Side-chain substitutions in a minibinder against a Breoghania DUF3775 protein

The site on the DUF3775 domain-containing protein from Breoghania sp. poses a mixed chemical problem. Aromatic and small nonpolar side chains lie beside a run of carboxylates, with arginines interspersed, so a binder has to cover greasy surface while leaving each charge either a partner or access to water. Nothing here has been measured: the structures and all effects on binding are a model's predictions.

Target sequence: MPRLRRLSISRSKLGLVIDMARSGTSAPGRVIETSRVMDAANDVLTLHLEEMNKLAQCDLLALAWLGREGAPAMELEDFRLDARRAWTRATASYLASMSELGDFLENAISTLEKAPPPHTPPPQGEEAR

Starting binder, 63 residues: RRRRRRRLRAIADFAAFILRQLNRARRADDDGDGSTTSAIIALLASELRKLLRALRDIEDDDD

Co-folded model of the target and the binder:
Amino acid sequence: MPRLRRLSISRSKLGLVIDMARSGTSAPGRVIETSRVMDAANDVLTLHLEEMNKLAQCDLLALAWLGREGAPAMELEDFRLDARRAWTRATASYLASMSELGDFLENAISTLEKAPPPHTPPPQGEEAR
Amino acid sequence: RRRRRRRLRAIADFAAFILRQLNRARRADDDGDGSTTSAIIALLASELRKLLRALRDIEDDDD
Repeated sequence: MPRLRRLSISRSKLGLVIDMARSGTSAPGRVIETSRVMDAANDVLTLHLEEMNKLAQCDLLALAWLGREGAPAMELEDFRLDARRAWTRATASYLASMSELGDFLENAISTLEKAPPPHTPPPQGEEAR
Repeated sequence: RRRRRRRLRAIADFAAFILRQLNRARRADDDGDGSTTSAIIALLASELRKLLRALRDIEDDDD
């Protein structure tokens, strides 16, 4: 869990994004063919992501990449730097276009939670969070 | 090596998404959607160039 605390996005906000991704993005290609309701759900996710600050969007992108690649937790910082380098105004739309975004984010969280704790435990106040 | 490959693949996928959006915008422009579509095309082209530069920077780090 210490690696998640270094991110500029809270665990509760990550959960909300995962829930939104799973409710509205099960079949992006089918959204074009099936209904305006699915289009509206994708629009809501994009708008929500666009409301987040740049650093939070970059951390979501890094998590999505980590989870998609199945990469080890130690590579998170590489992806965070790459995301900041790659960030554009289209980042929210890119994230929302990933039909498996929720799965990628959950995979990344699982990887980070299984990672070894820091060499020294955080002060008690940080642990109480 | 695998670490660099993952990083390159991630950026390349983002660039491919931008290229797809650029192609959609060009098709919408052919339908006569007006000056808003043209501005979007220019913006997407600029963003694609940024991502291609990021790919080159990652490749150069290995050299």

The binder presents two helices. From the first, Arg3, Arg6, Arg7 and Arg9 meet the target's carboxylates, Asp13 pairs with target Arg68, and Phe14 and Phe17 lie against target Tyr94 and its neighbors. The second runs along target Arg85 to Arg89. Each variant is made from and compared with the template, the best design so far, which is initially the starting binder. Substituted residues always belong to the binder.

The first variant has tyrosine in place of Arg6 and threonine in place of Ile18. Arg6 forms a salt bridge with target Glu75 and rests against Glu69 and Ala71, while Ile18 grazes target Thr88 and Ala90. The pair is expected to hurt binding. No reliable bound structure emerges, so loss of the charge pair is only a plausible cause.

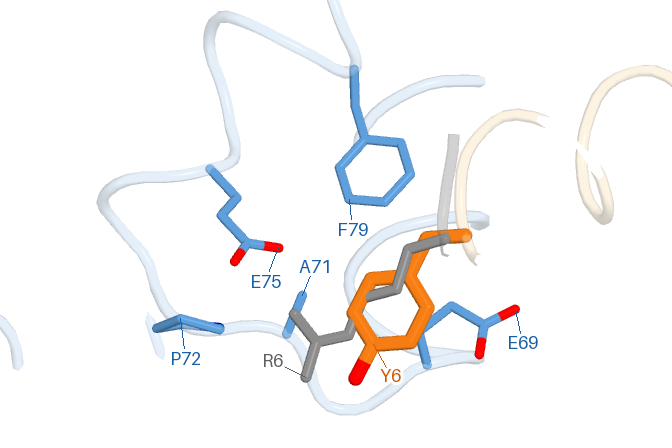
Tyrosine (orange) in place of Arg6 (gray), with target Glu69, Ala71, Glu75 and Phe79 in blue. Here and below, any dashes link polar atoms that lie close in one sampled model; some don't hold up in repeat predictions, and the text doesn't count them.

Aspartate in place of Glu47 shortens an acidic side chain that lies against target Thr88. The calculation favors it, and this variant becomes the template. Asp47 keeps the Thr88 contact, and binder Asp61 gains a salt bridge with target Arg85. The second helix may settle differently, although the local contacts do not explain the gain.

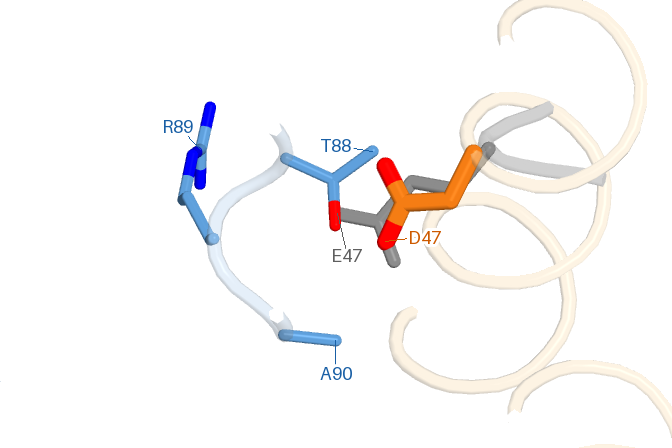
Aspartate in place of Glu47, beside target Thr88, Arg89 and Ala90.

Next come histidine in place of Ala10, glutamate in place of Asp57 and asparagine in place of Asp61. Ala10 sits against target Trp65; Asp57 touches target Arg85, and Asp61 pairs with its charge. This combination is disfavored by the calculation. His10 reaches target Trp65, Arg68 and Phe79 and hydrogen-bonds to Glu69, but binder Arg6, Arg9 and Asp13 lose some packing, even as Arg6 gains a salt bridge to Glu69. The ring may displace its neighbors, and the loss of the Arg85 bridge could also contribute.

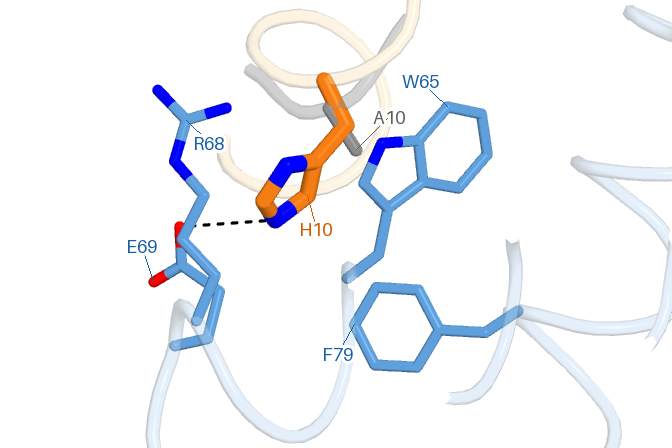
Histidine in place of Ala10, among target Trp65, Arg68, Glu69 and Phe79.

Another variant carries tyrosine in place of Arg6, leucine in place of Ala10 and tyrosine in place of Leu43. The original residues respectively pair with target Glu75, touch Trp65 and brush Arg89. The set is expected to hurt considerably. Tyr6 hydrogen-bonds to target Glu75 and Tyr43 to Arg89, while Leu10 spreads over Trp65, Arg68, Glu69 and Phe79. However, a salt bridge is gone, and binder Arg7, Arg9 and Ile11 lose packing, which suggests that added bulk disturbs the seating of the first helix.

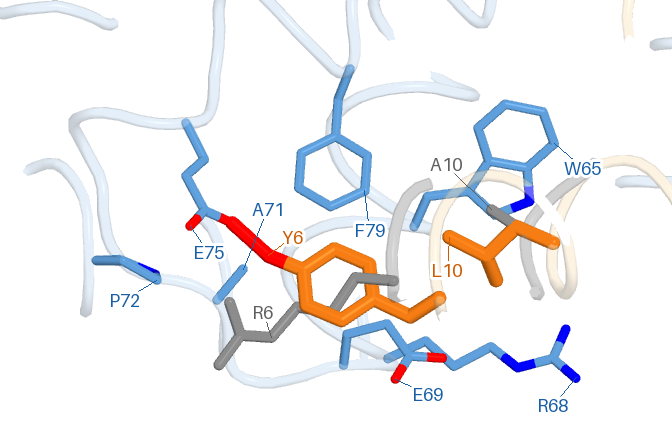
Tyrosine in place of Arg6 and leucine in place of Ala10, with target Trp65, Glu69, Glu75 and Phe79.

Alanine in place of Arg9, leucine in place of Phe14 and methionine in place of Lys50 alter three kinds of contact. Arg9 pairs with target Glu69, Phe14 nestles among target Leu61, Trp65, Ala86, Ala90, Thr91 and Tyr94, and Lys50 hydrogen-bonds to the backbone of target Trp87. The calculation disfavors the variant. Ala9 forms no salt bridge, Leu14 retains only Trp65 and Tyr94, and Met50 touches Ala86 but cannot donate a hydrogen bond. Any of these losses could be responsible.

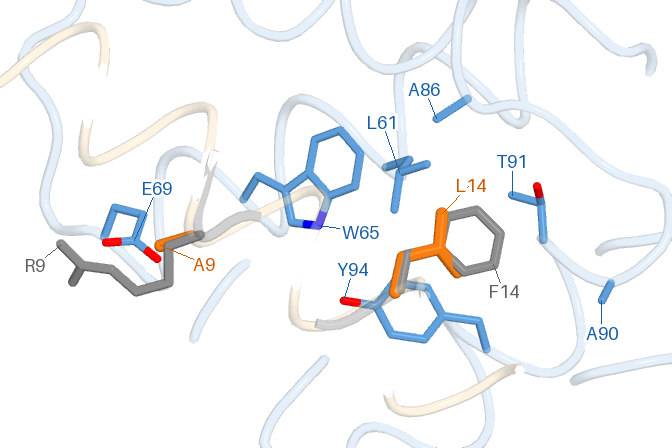
Leucine in place of Phe14 and alanine in place of Arg9, with target Leu61, Trp65, Glu69 and Tyr94.

Tyrosine in place of Lys50, on its own, exchanges the amine that bonds to the target's Trp87 backbone for a phenol. It is strongly disfavored by the calculation. The binder can no longer be placed with confidence; one inference is that a rigid ring cannot approach this backbone as a flexible chain does.

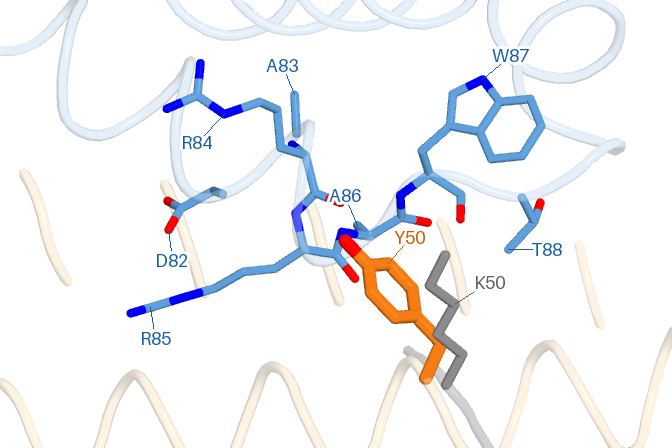
Tyrosine in place of Lys50, overlaid on the template's pose near target Arg85, Ala86 and Trp87.

Glycine in place of Ala10 is combined with leucine in place of Ala54. The two alanines touch target Trp65 and Arg85, respectively. Together the substitutions are expected to help, and both pass into the template. The Gly10 backbone hydrogen-bonds to Trp65, and Leu54 covers target Ala86 as well as Arg85, although binder Asp61 loses its salt bridge. Glycine usually costs helix stability, so a closer approach to the indole, the broader leucine contact, or both presumably compensate.

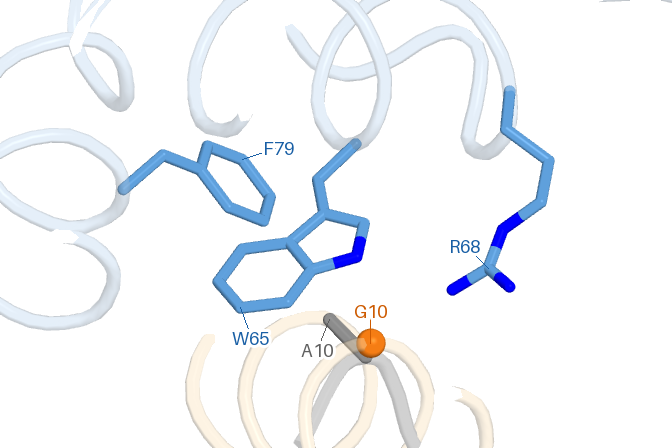
Glycine in place of Ala10, facing target Trp65, Arg68 and Phe79.

Tyrosine in place of Phe17 adds a hydroxyl to a ring lying on target Ser93, Tyr94 and Ser97. The calculation is essentially indifferent, and the template keeps phenylalanine. Tyr17 preserves the packing and hydrogen-bonds to both the side chain and backbone of Ser93. These bonds may merely repay the cost of taking the polar groups out of water.

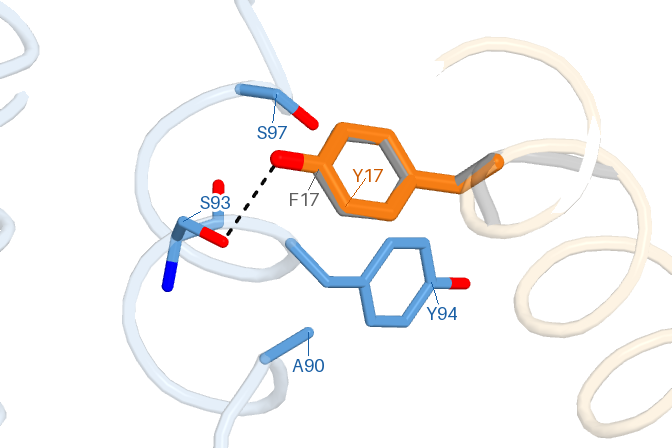
Tyrosine in place of Phe17, against target Ser93, Tyr94 and Ser97.

The next variant has lysine in place of Arg24, glutamine in place of Lys50 and glutamate in place of Asp61. Of the three, only Lys50 holds a steady contact, with the target's Trp87 backbone. The calculation favors this set, and all three are carried forward. Gln50 hydrogen-bonds to the backbones of both target Arg85 and Trp87, Glu61 just reaches Arg85, and Lys24 has no lasting partner. The amide, able to donate and accept, is a likely contributor, though its effect is not isolated.

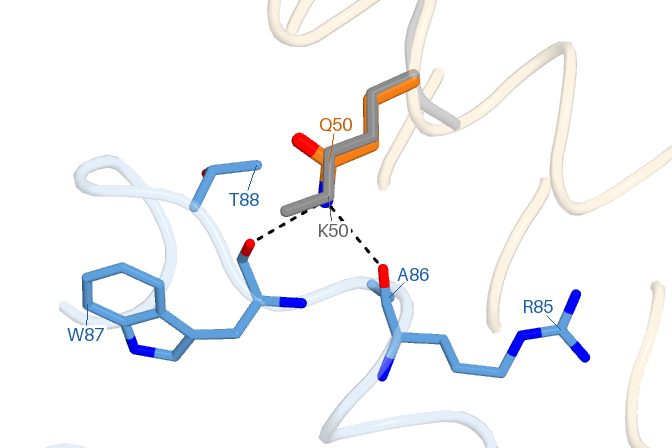
Glutamine in place of Lys50, alongside target Arg85, Ala86, Trp87 and Thr88.

Glutamine in place of both Leu19 and Ala28, with glutamate in place of Leu43, changes positions that have no persistent target contact in the template. Binding is expected to stay about the same, and the template is retained. Glu43 only skims target Arg89 and the glutamines remain unengaged, which probably explains the tolerance.

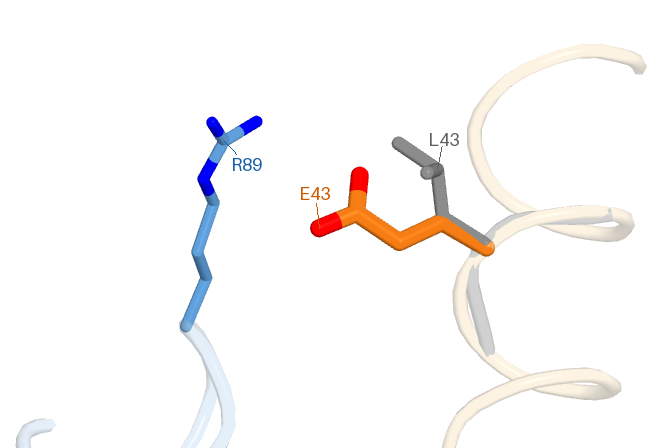
Glutamate in place of Leu43, near target Arg89.

Tyrosine in place of Phe17 is now joined by arginine in place of Asp31 and glutamate in place of Leu43. Phe17 lies on target Ser93, Tyr94 and Ser97, while the other two lack steady partners. This variant is expected to hurt greatly, and it yields no trustworthy complex. Tyr17 and Glu43 each appear in an earlier neutral variant, so suspicion falls on the charge reversal at position 31 or on the combination in this template.

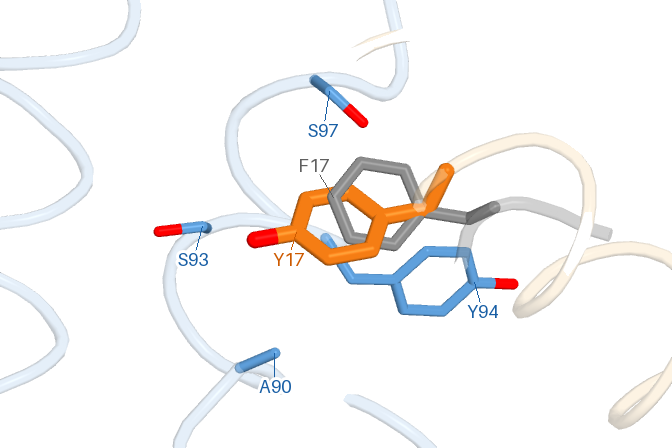
Tyrosine in place of Phe17, with target Ala90, Ser93, Tyr94 and Ser97.

A related variant combines tyrosine in place of Phe17 with threonine in place of Gly34 and leucine in place of Ile40. Again only Phe17 engages the target, around Tyr94. The calculation disfavors it heavily. The binding geometry is uncertain, so contacts offer no explanation; the two changes in the second helix might affect the binder's own fold.

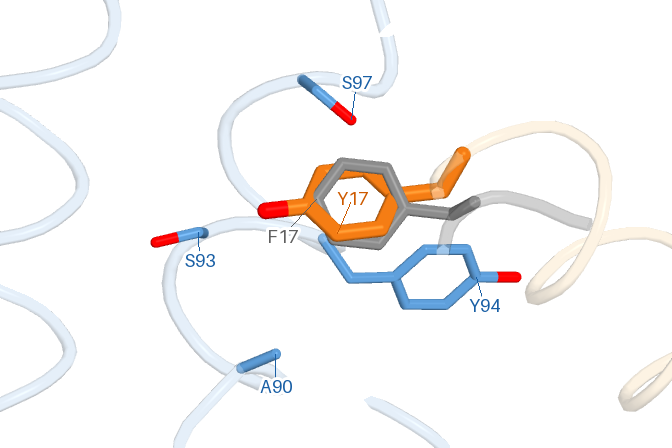
Target Ala90, Ser93, Tyr94 and Ser97 around tyrosine in place of Phe17.

Tyrosine in place of Phe17 also appears with methionine in place of Leu55 and valine in place of Ile58. Phe17 has the same partners as before, Leu55 has no regular target contact, and Ile58 lightly touches target Asp82 and Arg85. These changes are expected to hurt severely, and no dependable placement is found. Packing between the binder's helices may suffer. Alternatively, since this variant and the previous two share Tyr17, the hydroxyl may be less acceptable in the current template.

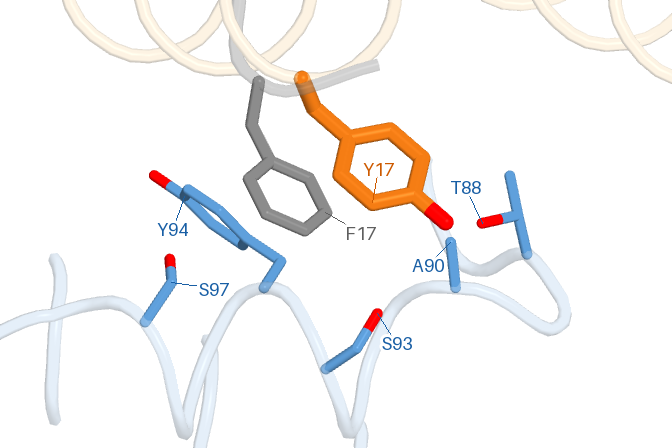
Tyrosine in place of Phe17, superimposed on the template's pose by target Ser93, Tyr94 and Ser97.

Phenylalanine in place of Arg7, tryptophan in place of Phe14 and leucine in place of Ile18 all fall on the first helix. Arg7 touches target Asp78 and pairs with Asp82, close to the like charge of Arg85. Phe14 occupies the pocket by target Trp65 and Tyr94, and Ile18 grazes Thr88 and Ala90. The variant is strongly disfavored by the calculation, with its orientation unresolved. The lost salt bridge may outweigh any relief of repulsion, or the indole may be too large for the pocket.

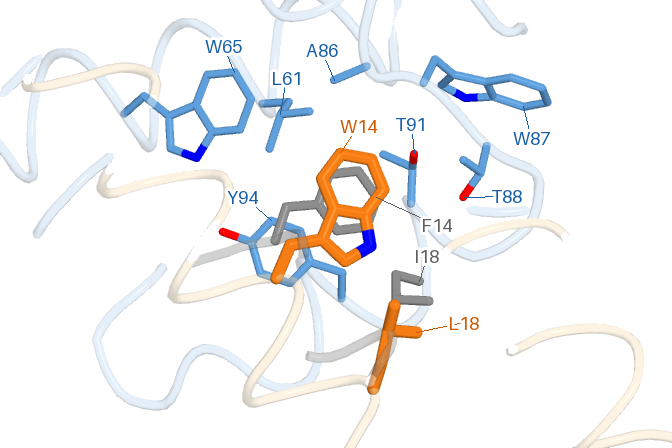
Tryptophan in place of Phe14 and leucine in place of Ile18, with target Leu61, Trp65, Thr88 and Tyr94.

Tyrosine in place of both Arg3 and Arg9 comes with methionine in place of Asp13. The original residues form salt bridges with target Asp78, Glu69 and Arg68, respectively, and Asp13 also hydrogen-bonds to target Tyr94. The substitutions are expected to hurt substantially. New contacts cannot be assigned reliably, but uncharged side chains cannot keep those ion pairs, which probably help to align the helix.

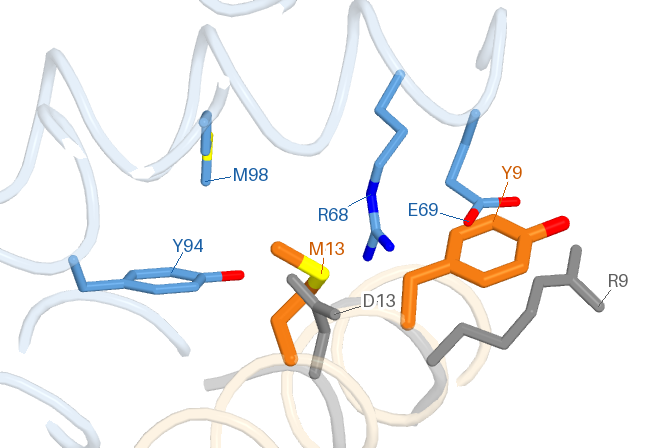
Methionine in place of Asp13 and tyrosine in place of Arg9, laid onto the template's pose near target Arg68, Glu69 and Tyr94.

A further variant has lysine in place of Arg7, threonine in place of Gly10 and glutamine in place of Glu61. Arg7 pairs with target Asp82, the Gly10 backbone bonds to Trp65, and Glu61 makes marginal contact with Arg85. The calculation disfavors it by a wide margin and gives no credible arrangement. A branched side chain may crowd Trp65, in keeping with the histidine and leucine variants at position 10, and lysine may not reproduce arginine's reach.

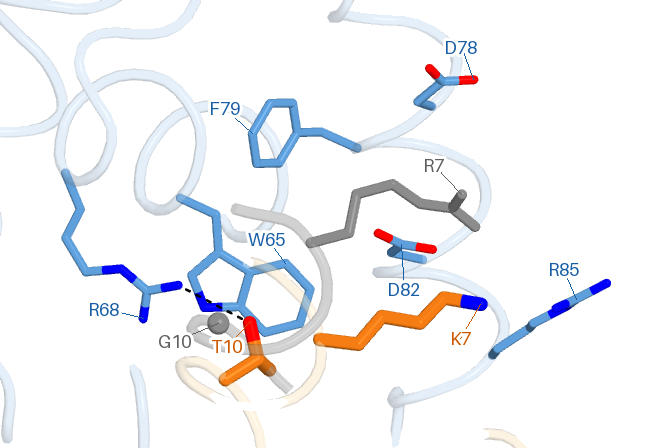
Lysine in place of Arg7 and threonine in place of Gly10, with target Trp65, Asp78, Asp82 and Arg85.

The best design overall is the template bearing Gly10, Lys24, Asp47, Gln50, Leu54 and Glu61. It is strongly favored over the starting binder by the calculation, and its interface is predicted with confidence.

Final sequence: RRRRRRRLRGIADFAAFILRQLNKARRADDDGDGSTTSAIIALLASDLRQLLRLLRDIEDEDD

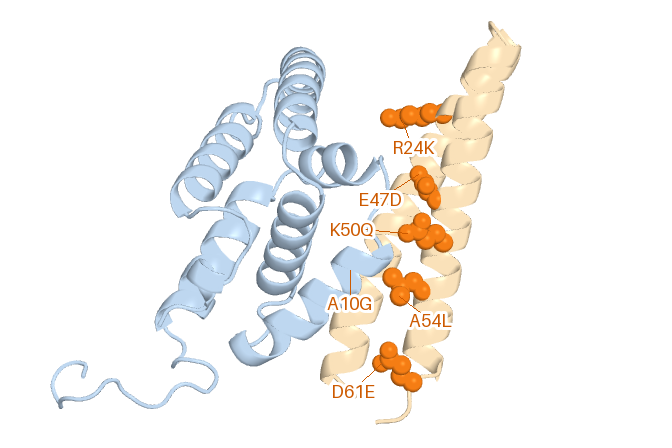
The final complex, with the target pale blue, the binder pale orange and side chains that differ from the start as orange spheres.

The predictions favor a first helix that combines charge pairing with a fitted aromatic core. Arginines at binder positions 3, 6, 7 and 9 meet target Asp78, Glu75, Asp82 and Glu69, while Asp13 answers target Arg68 and Tyr94. Binder Ile11, Phe14 and Phe17 cover the surface around target Trp65 and Tyr94, and position 10 appears best kept very small. On the second helix, the predictions prefer aspartate at 47, the only gain traced to a single substitution. They also support a flexible hydrogen-bonding side chain such as glutamine at 50, and leucines at 51 and 54 over target Ala86. They argue against variants that remove the first helix's salt bridges, enlarge position 10, resize Phe14 or put tyrosine at 50. Tyrosine at 17 brings no predicted benefit alone and is disfavored in every combination tried. Added contacts do not by themselves improve predicted binding, particularly when they come at the expense of existing charge pairs and packing.